The surface this nanobody covered was a patch of helices and loops, mixing aromatic side chains, charged groups and exposed backbone, on a conserved domain protein from the Terrabacteria group. All structures and effects on binding described here were computed, not measured.

Target sequence: MMWVIRAGQNSGFYDKYLRTSRVYIPWDGYKFDLSSIKERADFRAVVEKEKKMDNRTSVSNWAGQLFTFTQEIQTGDYVLIPSKGSRNYCLAKITGAYSFDEKEPDKLYHSRPIEILLKDIPRDIFSQSVIYSLGAFRTIFRAKHEDEIMNTIKKWKEAHR

Starting nanobody: EVQLVESGGGLVQPGGSLRLSCAASGSVSNINRMAWYRQAPGKGRELVAGITSDGVIKYADSVKGRFTISRDNAKNTLYLQMNSLRPEDTAVYYCAFGIEVPGRGGIQKYWGQGTLVTVSS

Computed backbone of the complex, before any changes:
């Protein structure tokens, strides 16, 4: 399974993710442990309280992303981390469970450990269909076209040994 | 608050053309992606065309070669040029912007109220 996790506004946390070998939920708020919340539906109440919104479609979209990060992503899954300024991706593998740390610097309380597999993957090596799909209206989401993405990265890596 | 205002809908004969516009009001920064969707009576809302902040475009197969999406980055305005219109293109057309929420890094999706396009003799 492959996921995309953005590193905050304008990829502002990108260097932190790589330096700490962790991916985070980059949003403000949610200063409490989310691990005990098991159902997608229960995340709606969490979002409504934190976001002061009542649009059910928007609430469901944010709630789904929290559920994905805490419950759906598994150890061994791949993550693409975009770098907006460099127009690059980092490919990583999830190596551990969701963790909450209220004392984490930068208010990034929610994280998962990763192993960085490959950095500086150019956005331009991917097909337009892949590039469009990686720009979804979400911060945390499942990548479409996983097999095409991995094959493209493999070819690029071999050409640039 | 961000509001999206659509214009350009109307009644047109088969084979005709229309140009839709969608302008964002308010202070808008860090637009992630813009798109046109449509919804015919009794059907779900479907993607027509989308464009990323850096210009990557996707079209639905049913509109390729007939529709052209474009944007004016300076005005935060999205356009859809619709040529060779068919009765099957009759729908309410909605624009949607994905905008990063300042200070949090999340992406909020905003919808316009819709503009009706009717293609009929």
């Amino acid at each position: 399974m492959m996921w995309v996790i953005r590193a905050g506004q304008n990829s502002g946390f990108y260097d932190k993710y790589l330096r700490t070998s962790r991916v985070y939920i980059p949003w403000d708020g949610y200063k409490f442990d989310l691990s005990s919340i098991k159902e997608r539906a229960d995340f709606r109440a969490v979002v409504e309280k934190e976001k002061k919104m009542d649009n059910r479609t928007s609430v469901s979209n944010w709630a789904g992303q929290l559920f994905t990060f805490t419950q759906e992503i598994q150890t061994g899954d791949y993550v693409l981390i975009p770098s907006k300024g460099s127009r690059n991706y980092c490919l990583a593998k999830i190596t551990g469970a969701y963790s909450f740390d209220e004392k984490e610097p930068d208010k990034l309380y929610h994280s998962r450990p990763i192993e960085i597999l490959l950095k500086d993957i150019p956005r331009d090596i991917f097909s337009q269909s892949v590039i469009y799909s990686l720009g979804a209206f979400r911060t945390i989401f499942r990548a479409k076209h996983e097999d095409e993405i991995m094959n493209t990265i493999k070819k690029w890596k071999e050409a640039h040994r | 608050e961000v509001q999206l205002v659509e214009s350009g809908g109307g009644l047109v004969q088969p084979g005709g053309s229309l140009r839709l516009s969608c302008a964002a009001s308010g202070s808008v920064s860090n637009i992630n992606r813009m798109a046109w969707y449509r919804q015919a009576p009794g059907k779900g809302r479907e993607l027509v065309a989308g464009i990323t902040s850096d210009g990557v475009i996707k079209y639905a197969d049913s509109v390729k070669g007939r529709f052209t999406i474009s944007r004016d980055n300076a005005k935060n305005t999205l356009y859809l040029q619709m040529n060779s219109l068919r009765p099957e293109d009759t729908a309410v057309y909605y624009c949607a912007f994905g905008i990063e929420v300042p200070g949090r890094g999340g992406i909020q999706k905003y919808w316009g109220q819709g503009t009706l396009v009717t293609v009929s003799s």

Numbering runs sequentially along each chain and follows no antibody scheme. In the starting model, CDR2 lay against the target helix carrying Tyr132, and CDR1 met the loop that follows it. CDR3 stretched from the target's Phe137 across to Gln9, Asp28 and Trp62.

## Round 1: positions 58 and 105

With Lys58Gly + Gly105Phe, predicted binding came out about equal to that of the starting design. In CDR2, Lys58 had rested on the target's Tyr132, which glycine only grazed. In CDR3, Gly105 had made little contact, whereas phenylalanine lay against the target's Lys51 and Trp62 and hydrogen-bonded to Trp62 through its backbone. Packing gained at one site may have offset packing lost at the other. Neither mutation was kept.

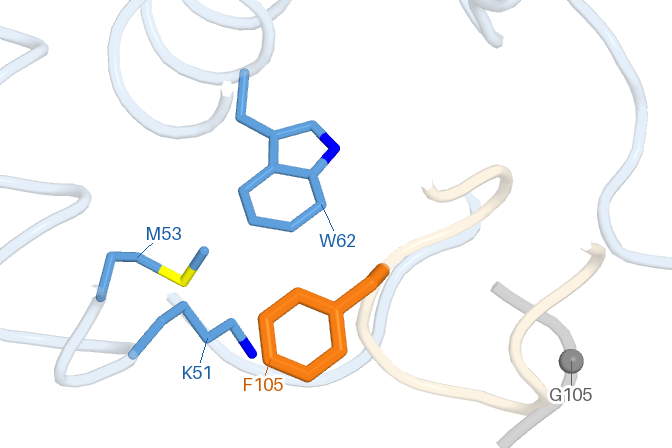
Gly105Phe near target Lys51, Met53 and Trp62, with the old binder laid onto the new pose, the old side chain gray, the new one orange and target residues blue. These views use one predicted model apiece and draw its polar contacts as dashes; the text goes by what most predictions agree on, which may be fewer bonds.

## Round 2: positions 35 and 54

Ala35Leu + Asp54Asn was predicted to make the binder far less potent than the starting design, and the pair was dropped. Ala35 in CDR1 had sat at the edge of the target's Tyr132 and Phe137, while Asp54 in CDR2 had formed salt bridges with its Arg87 and Arg123. The variant could not be placed reliably. Leucine may have been too bulky, or neutral asparagine a poor partner for the arginines.

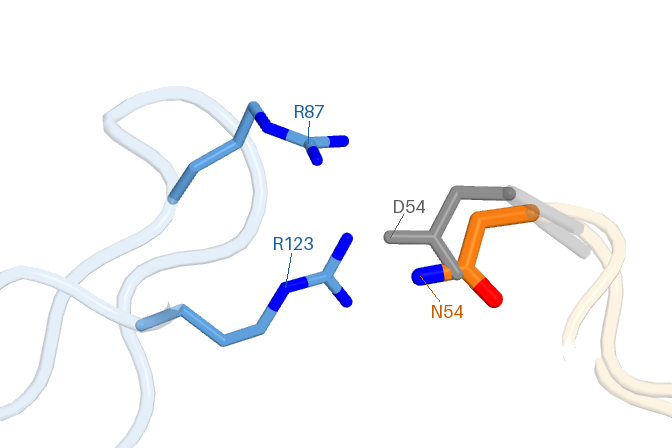
Asp54Asn beside target Arg87 and Arg123.

## Round 3: positions 52 and 104

With Thr52Ile + Arg104Asn, the binder was expected to bind more tightly, and this became the best design so far. Isoleucine at CDR2 position 52 packed against the target's Tyr132 as threonine had, but offered the ring a wholly nonpolar surface. In CDR3, Arg104 had paired with the target's Asp28 while lying near the like charge of its Lys51. Asparagine gave up both, leaning instead on the target's Phe13 and hydrogen-bonding to the backbone of Gln9 and Asp28. Either mutation could have supplied the gain.

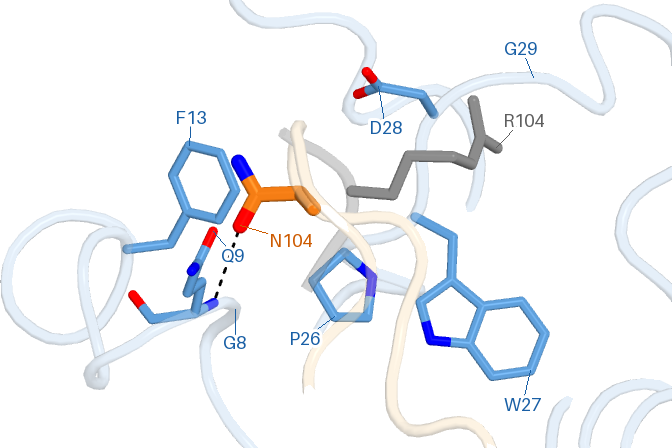
Arg104Asn among target Gln9, Phe13, Pro26, Trp27 and Asp28.

## Round 4: position 108

With Gln108Val, predicted binding came out far weaker than for the best design so far, and glutamine stayed. This CDR3 residue had hydrogen-bonded to the target's Ser58 and Trp62 and lain against the tryptophan. No trustworthy pose emerged for the variant. Valine is shorter and its side chain cannot hydrogen-bond, so the site probably needed glutamine's reach and polar tip.

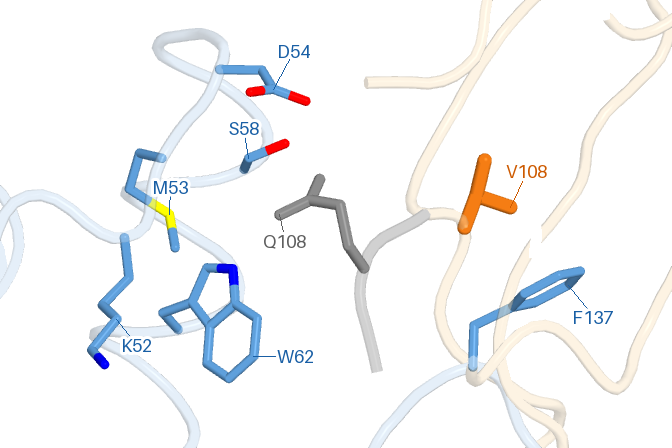
Gln108Val near target Ser58, Trp62 and Phe137, with the variant laid onto the earlier design's pose.

## Round 5: positions 30 and 98

Asn30Phe + Gly98Leu was predicted to leave the binder much less potent, and was discarded. Asn30 in CDR1 had only brushed the target's Gln9, as Gly98 in CDR3 had its Phe137. The variant's position on the target was uncertain. Light contact need not mean spare room, and either larger side chain could have crowded the interface or distorted its own loop.

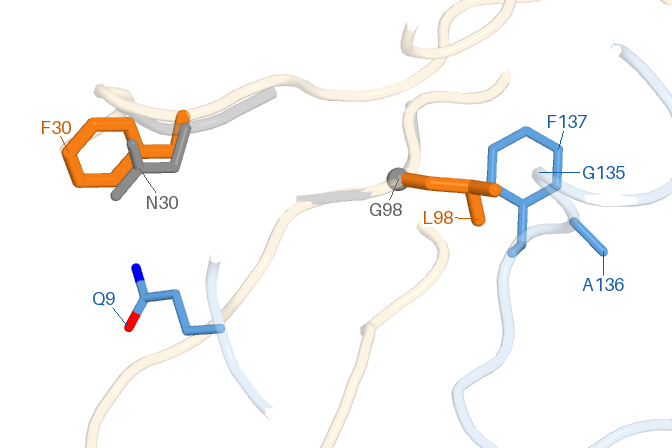
Asn30Phe + Gly98Leu near target Gln9, Gly135, Ala136 and Phe137, with the variant laid onto the earlier design's pose.

## Round 6: positions 56 and 104

With Val56Ile + Asn104Arg, the binder was expected to bind less tightly, so the round 3 design stood. Val56 in CDR2 had nestled against the target's Gln128 and Ile131, but isoleucine, though larger, retained only Gln128. Arg104 restored the salt bridge to the target's Asp28 and kept the Phe13 contact, while losing the hydrogen bond to the backbone of Gln9. A poorer fit at 56 was a plausible cause, though it was not tested alone.

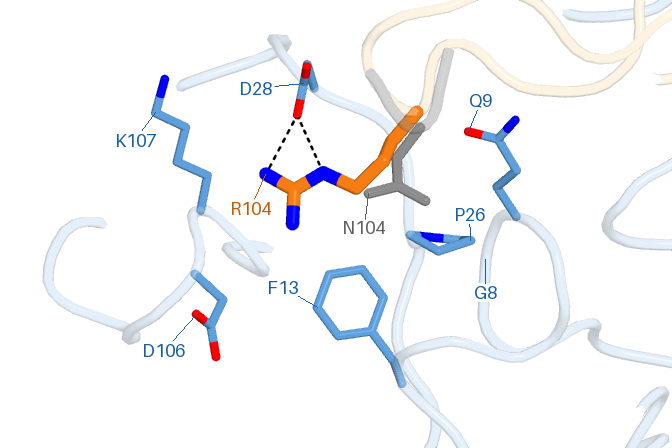
Asn104Arg among target Gln9, Phe13, Pro26, Asp28 and Asp106.

## Round 7: position 50

With Gly50Tyr, modelled binding came out far weaker, and glycine was retained. Gly50 in CDR2 had made only glancing contact with the target's Tyr132, and the variant found no convincing pose. The absence of a side chain here probably left room for the target's ring.

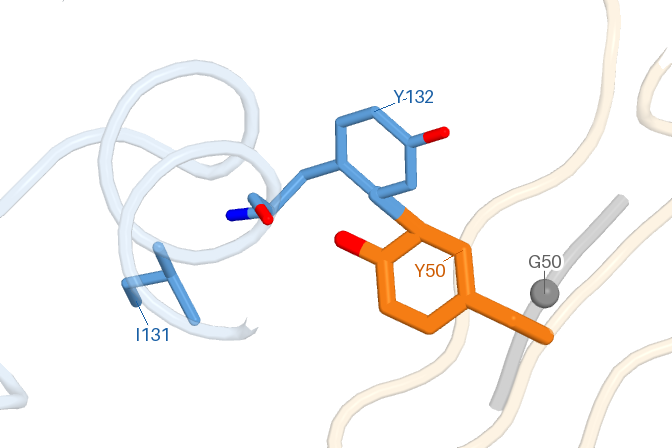
Gly50Tyr beside target Ile131 and Tyr132.

## Round 8: position 110

Tyr110Phe was predicted to render the binder less potent, and was not kept. Neither residue at this CDR3 position touched the target consistently, but nearby Gln108 lost its hydrogen bond to the target's Trp62. The tyrosine hydroxyl may have helped position the loop, although direct contacts did not explain the result.

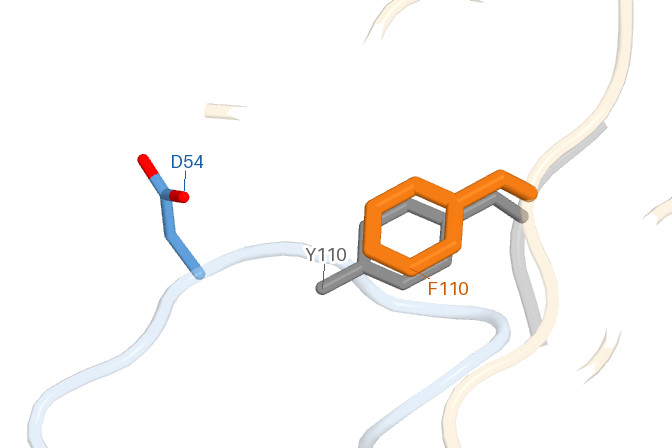
Tyr110Phe near the target's Asp54.

## Round 9: positions 50 and 58

With Gly50Pro + Lys58Gln, the binder was expected to bind far less tightly, and both mutations were set aside. Lys58 had hydrogen-bonded to the target's Ser129 and lain on Tyr132, the ring that Gly50 skirted. The modelling gave no dependable complex. Since a pair that removed Lys58 had been tolerated in round 1, suspicion fell more on proline, which adds bulk and constrains the backbone.

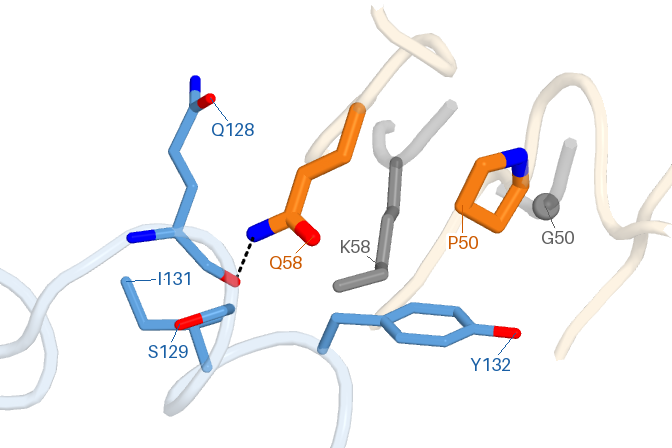
Gly50Pro + Lys58Gln beside target Gln128, Ser129, Ile131 and Tyr132.

## Round 10: positions 54 and 57

With Asp54Glu + Ile57Gly, predicted binding came out weaker, and the best design so far was unchanged. The longer glutamate touched both Arg87 and Arg123 of the target but kept a salt bridge only with Arg123. Position 57, also in CDR2, stayed marginal to the interface, though glycine may have loosened the strand. Farther off, the binder's Lys58 and Asn104 lost hydrogen bonds while Asn30 and Gly105 gained them, suggesting a broader shift that neither mutation could be singled out for.

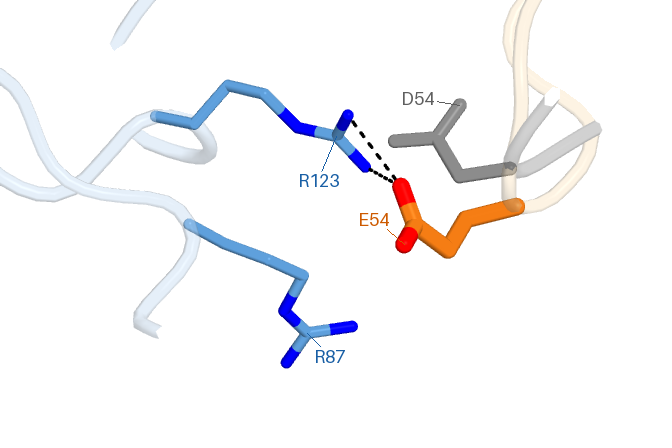
Asp54Glu beside target Arg87 and Arg123.

## Round 11: positions 30 and 106

Asn30Ser + Gly106Met was predicted to cut potency sharply, and was rejected. Asn30 had been at the fringe of the target's Gln9, and Gly106 in CDR3 just within reach of its Trp27, Trp62 and Thr139. The variant had no well-defined pose. Methionine may have overfilled that space or disfavored a bend that glycine allowed, but the serine could also have contributed.

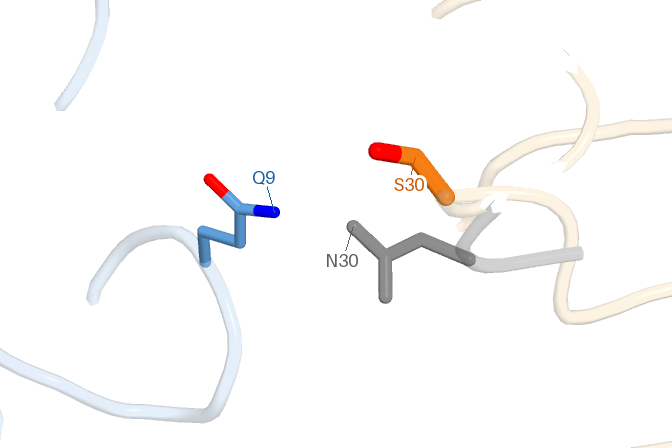
Asn30Ser near target Gln9, with the variant laid onto the earlier design's pose.

## Round 12: position 33

With Arg33Lys, the binder was expected to bind more tightly, and the mutation joined Ile52 and Asn104 in the best design so far. Arg33 in CDR1 had spread over the target's Tyr132, Gly135, Ala136 and Phe137, hydrogen-bonding to the backbone of Tyr132 and Gly135. Lysine kept the aromatic contacts and the bond to Gly135.

Meanwhile, the binder's Ile52 gained contact with the target's Ile131 and Gly135, and Val56 with Tyr132. The slimmer cation may have let CDR2 settle closer, outweighing the loss of Asp54's salt bridge to target Arg87 and Lys58's hydrogen bond to target Ser129.

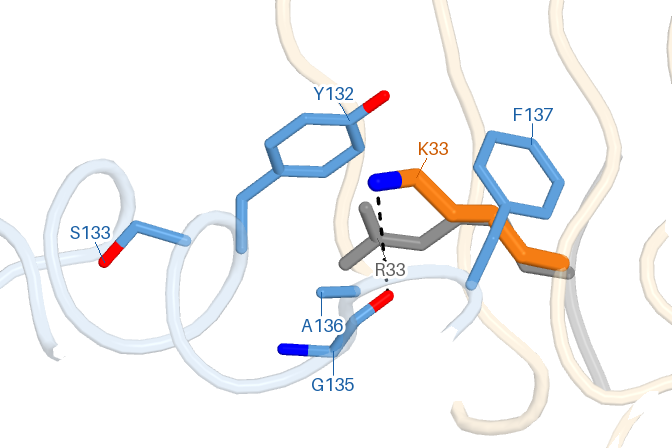
Arg33Lys among target Tyr132, Gly135, Ala136 and Phe137.

## Round 13: positions 51 and 104

With Ile51Val + Asn104Arg, predicted binding came out stronger, and both mutations were carried forward. Position 51 in CDR2 hardly reached the target's Tyr132 with either residue. Arginine stayed against the target's Phe13 and exchanged asparagine's hydrogen bonds for a salt bridge with Asp28 and bonds to the backbone of Pro26 and Asp106. The binder's Ile107 also engaged the target's Arg138 and Thr139, and Lys33 regained its bond to the backbone of Tyr132.

The same Asn104Arg had been part of a losing pair in round 6. Its value may have depended on the surrounding residues, or the partner mutations may have decided both results.

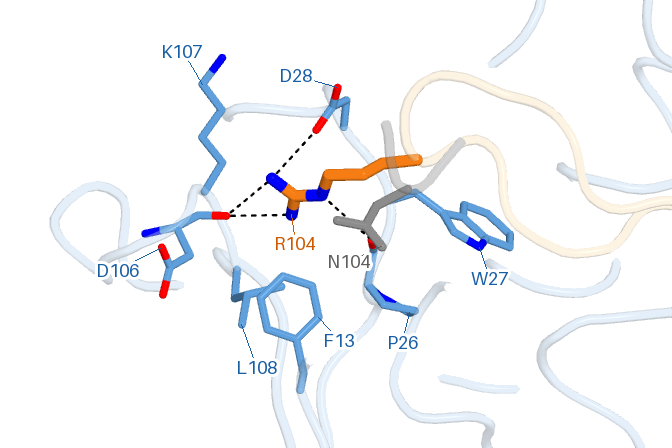
Asn104Arg among target Phe13, Pro26, Asp28 and Asp106.

## Round 14: positions 58 and 96

Lys58Ser + Ala96Leu was predicted to make the binder far less potent, and the round 13 design stood. Serine still touched the target's Tyr132 but lacked the hydrogen bond to Ser129, which lysine had by then recovered. Leucine at the base of CDR3 met the target's Phe137 as alanine had, yet the binder's Tyr37 lost that ring, Lys33 lost target Ala136 and Ile107 lost target Arg6. This suggested that leucine pushed the Phe137 loop away, though the serine's share was unresolved.

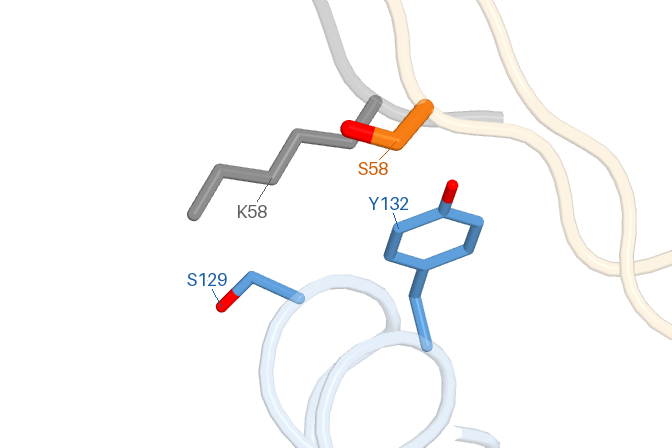
Lys58Ser beside target Ser129 and Tyr132.

## Round 15: positions 50 and 107

With Gly50Thr + Ile107Leu, the binder was expected to bind far more weakly, and neither mutation was adopted. Ile107 in CDR3 had fitted against the target's Arg6, Ala136, Phe137 and Arg138, with its backbone hydrogen-bonded to Thr139. No credible pose was obtained. Leucine's different branching may have spoiled that fit, but threonine crowding the target's Tyr132 would agree with the other results at position 50.

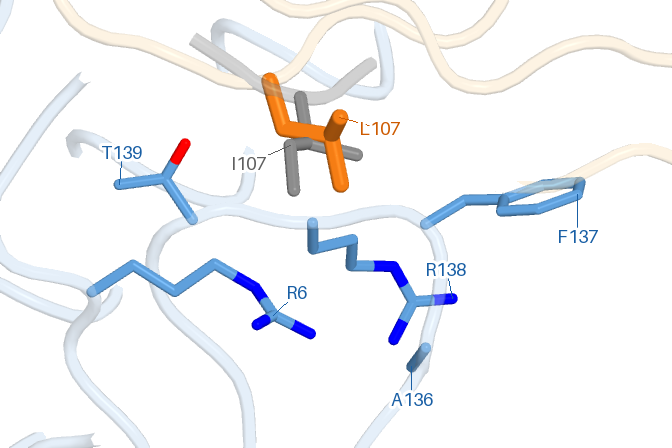
Ile107Leu among target Arg6, Ala136, Phe137, Arg138 and Thr139.

## The best design and what the target favored

The round 13 design was the best overall, with a confidently modelled interface and far stronger predicted binding than the start. Its net change was Arg33Lys + Ile51Val + Thr52Ile, position 104 having returned to arginine.

Final nanobody: EVQLVESGGGLVQPGGSLRLSCAASGSVSNINKMAWYRQAPGKGRELVAGVISDGVIKYADSVKGRFTISRDNAKNTLYLQMNSLRPEDTAVYYCAFGIEVPGRGGIQKYWGQGTLVTVSS

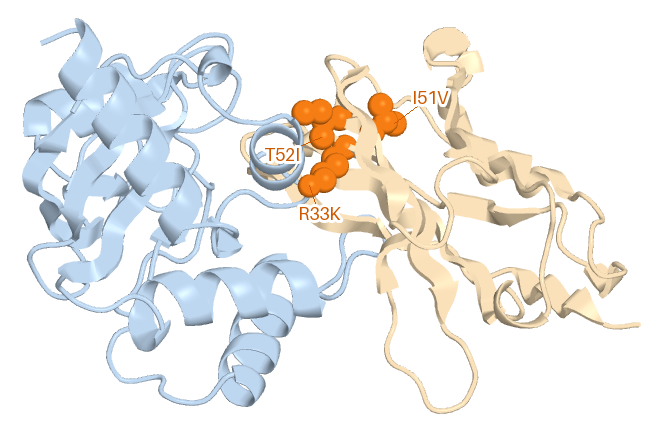
The whole final complex, with the target pale blue, the binder pale orange and side chains that differ from the start as orange spheres.

The predictions favored a close fit around the target's Tyr132 and Phe137. The binder's Lys33 spanned both rings, and lysine over arginine was the only gain traced to a single mutation. Nonpolar Ile52 and Val56, together with Lys58, covered the Tyr132 helix, while Tyr37, small Ala96 and branched Ile107 surrounded Phe137.

Around that core, the models favored polar partners: Asp54 for the target's Arg123, Gln108 for its Asn61, Trp62 and Gln65, and arginine at 104 for its Asp28 and nearby backbone, although asparagine was also accommodated there. Tyrosine was preferred to phenylalanine at 110.

The predictions argued most clearly against a short nonpolar residue at 108 and against replacing Gly50. Enlarging Ala35, Ala96, Gly98 or Gly106, or changing Asn30 or Asp54, also looked risky, though each was tested only in pairs. Small residues facing the target's aromatic rings often seemed to provide the clearance those rings needed.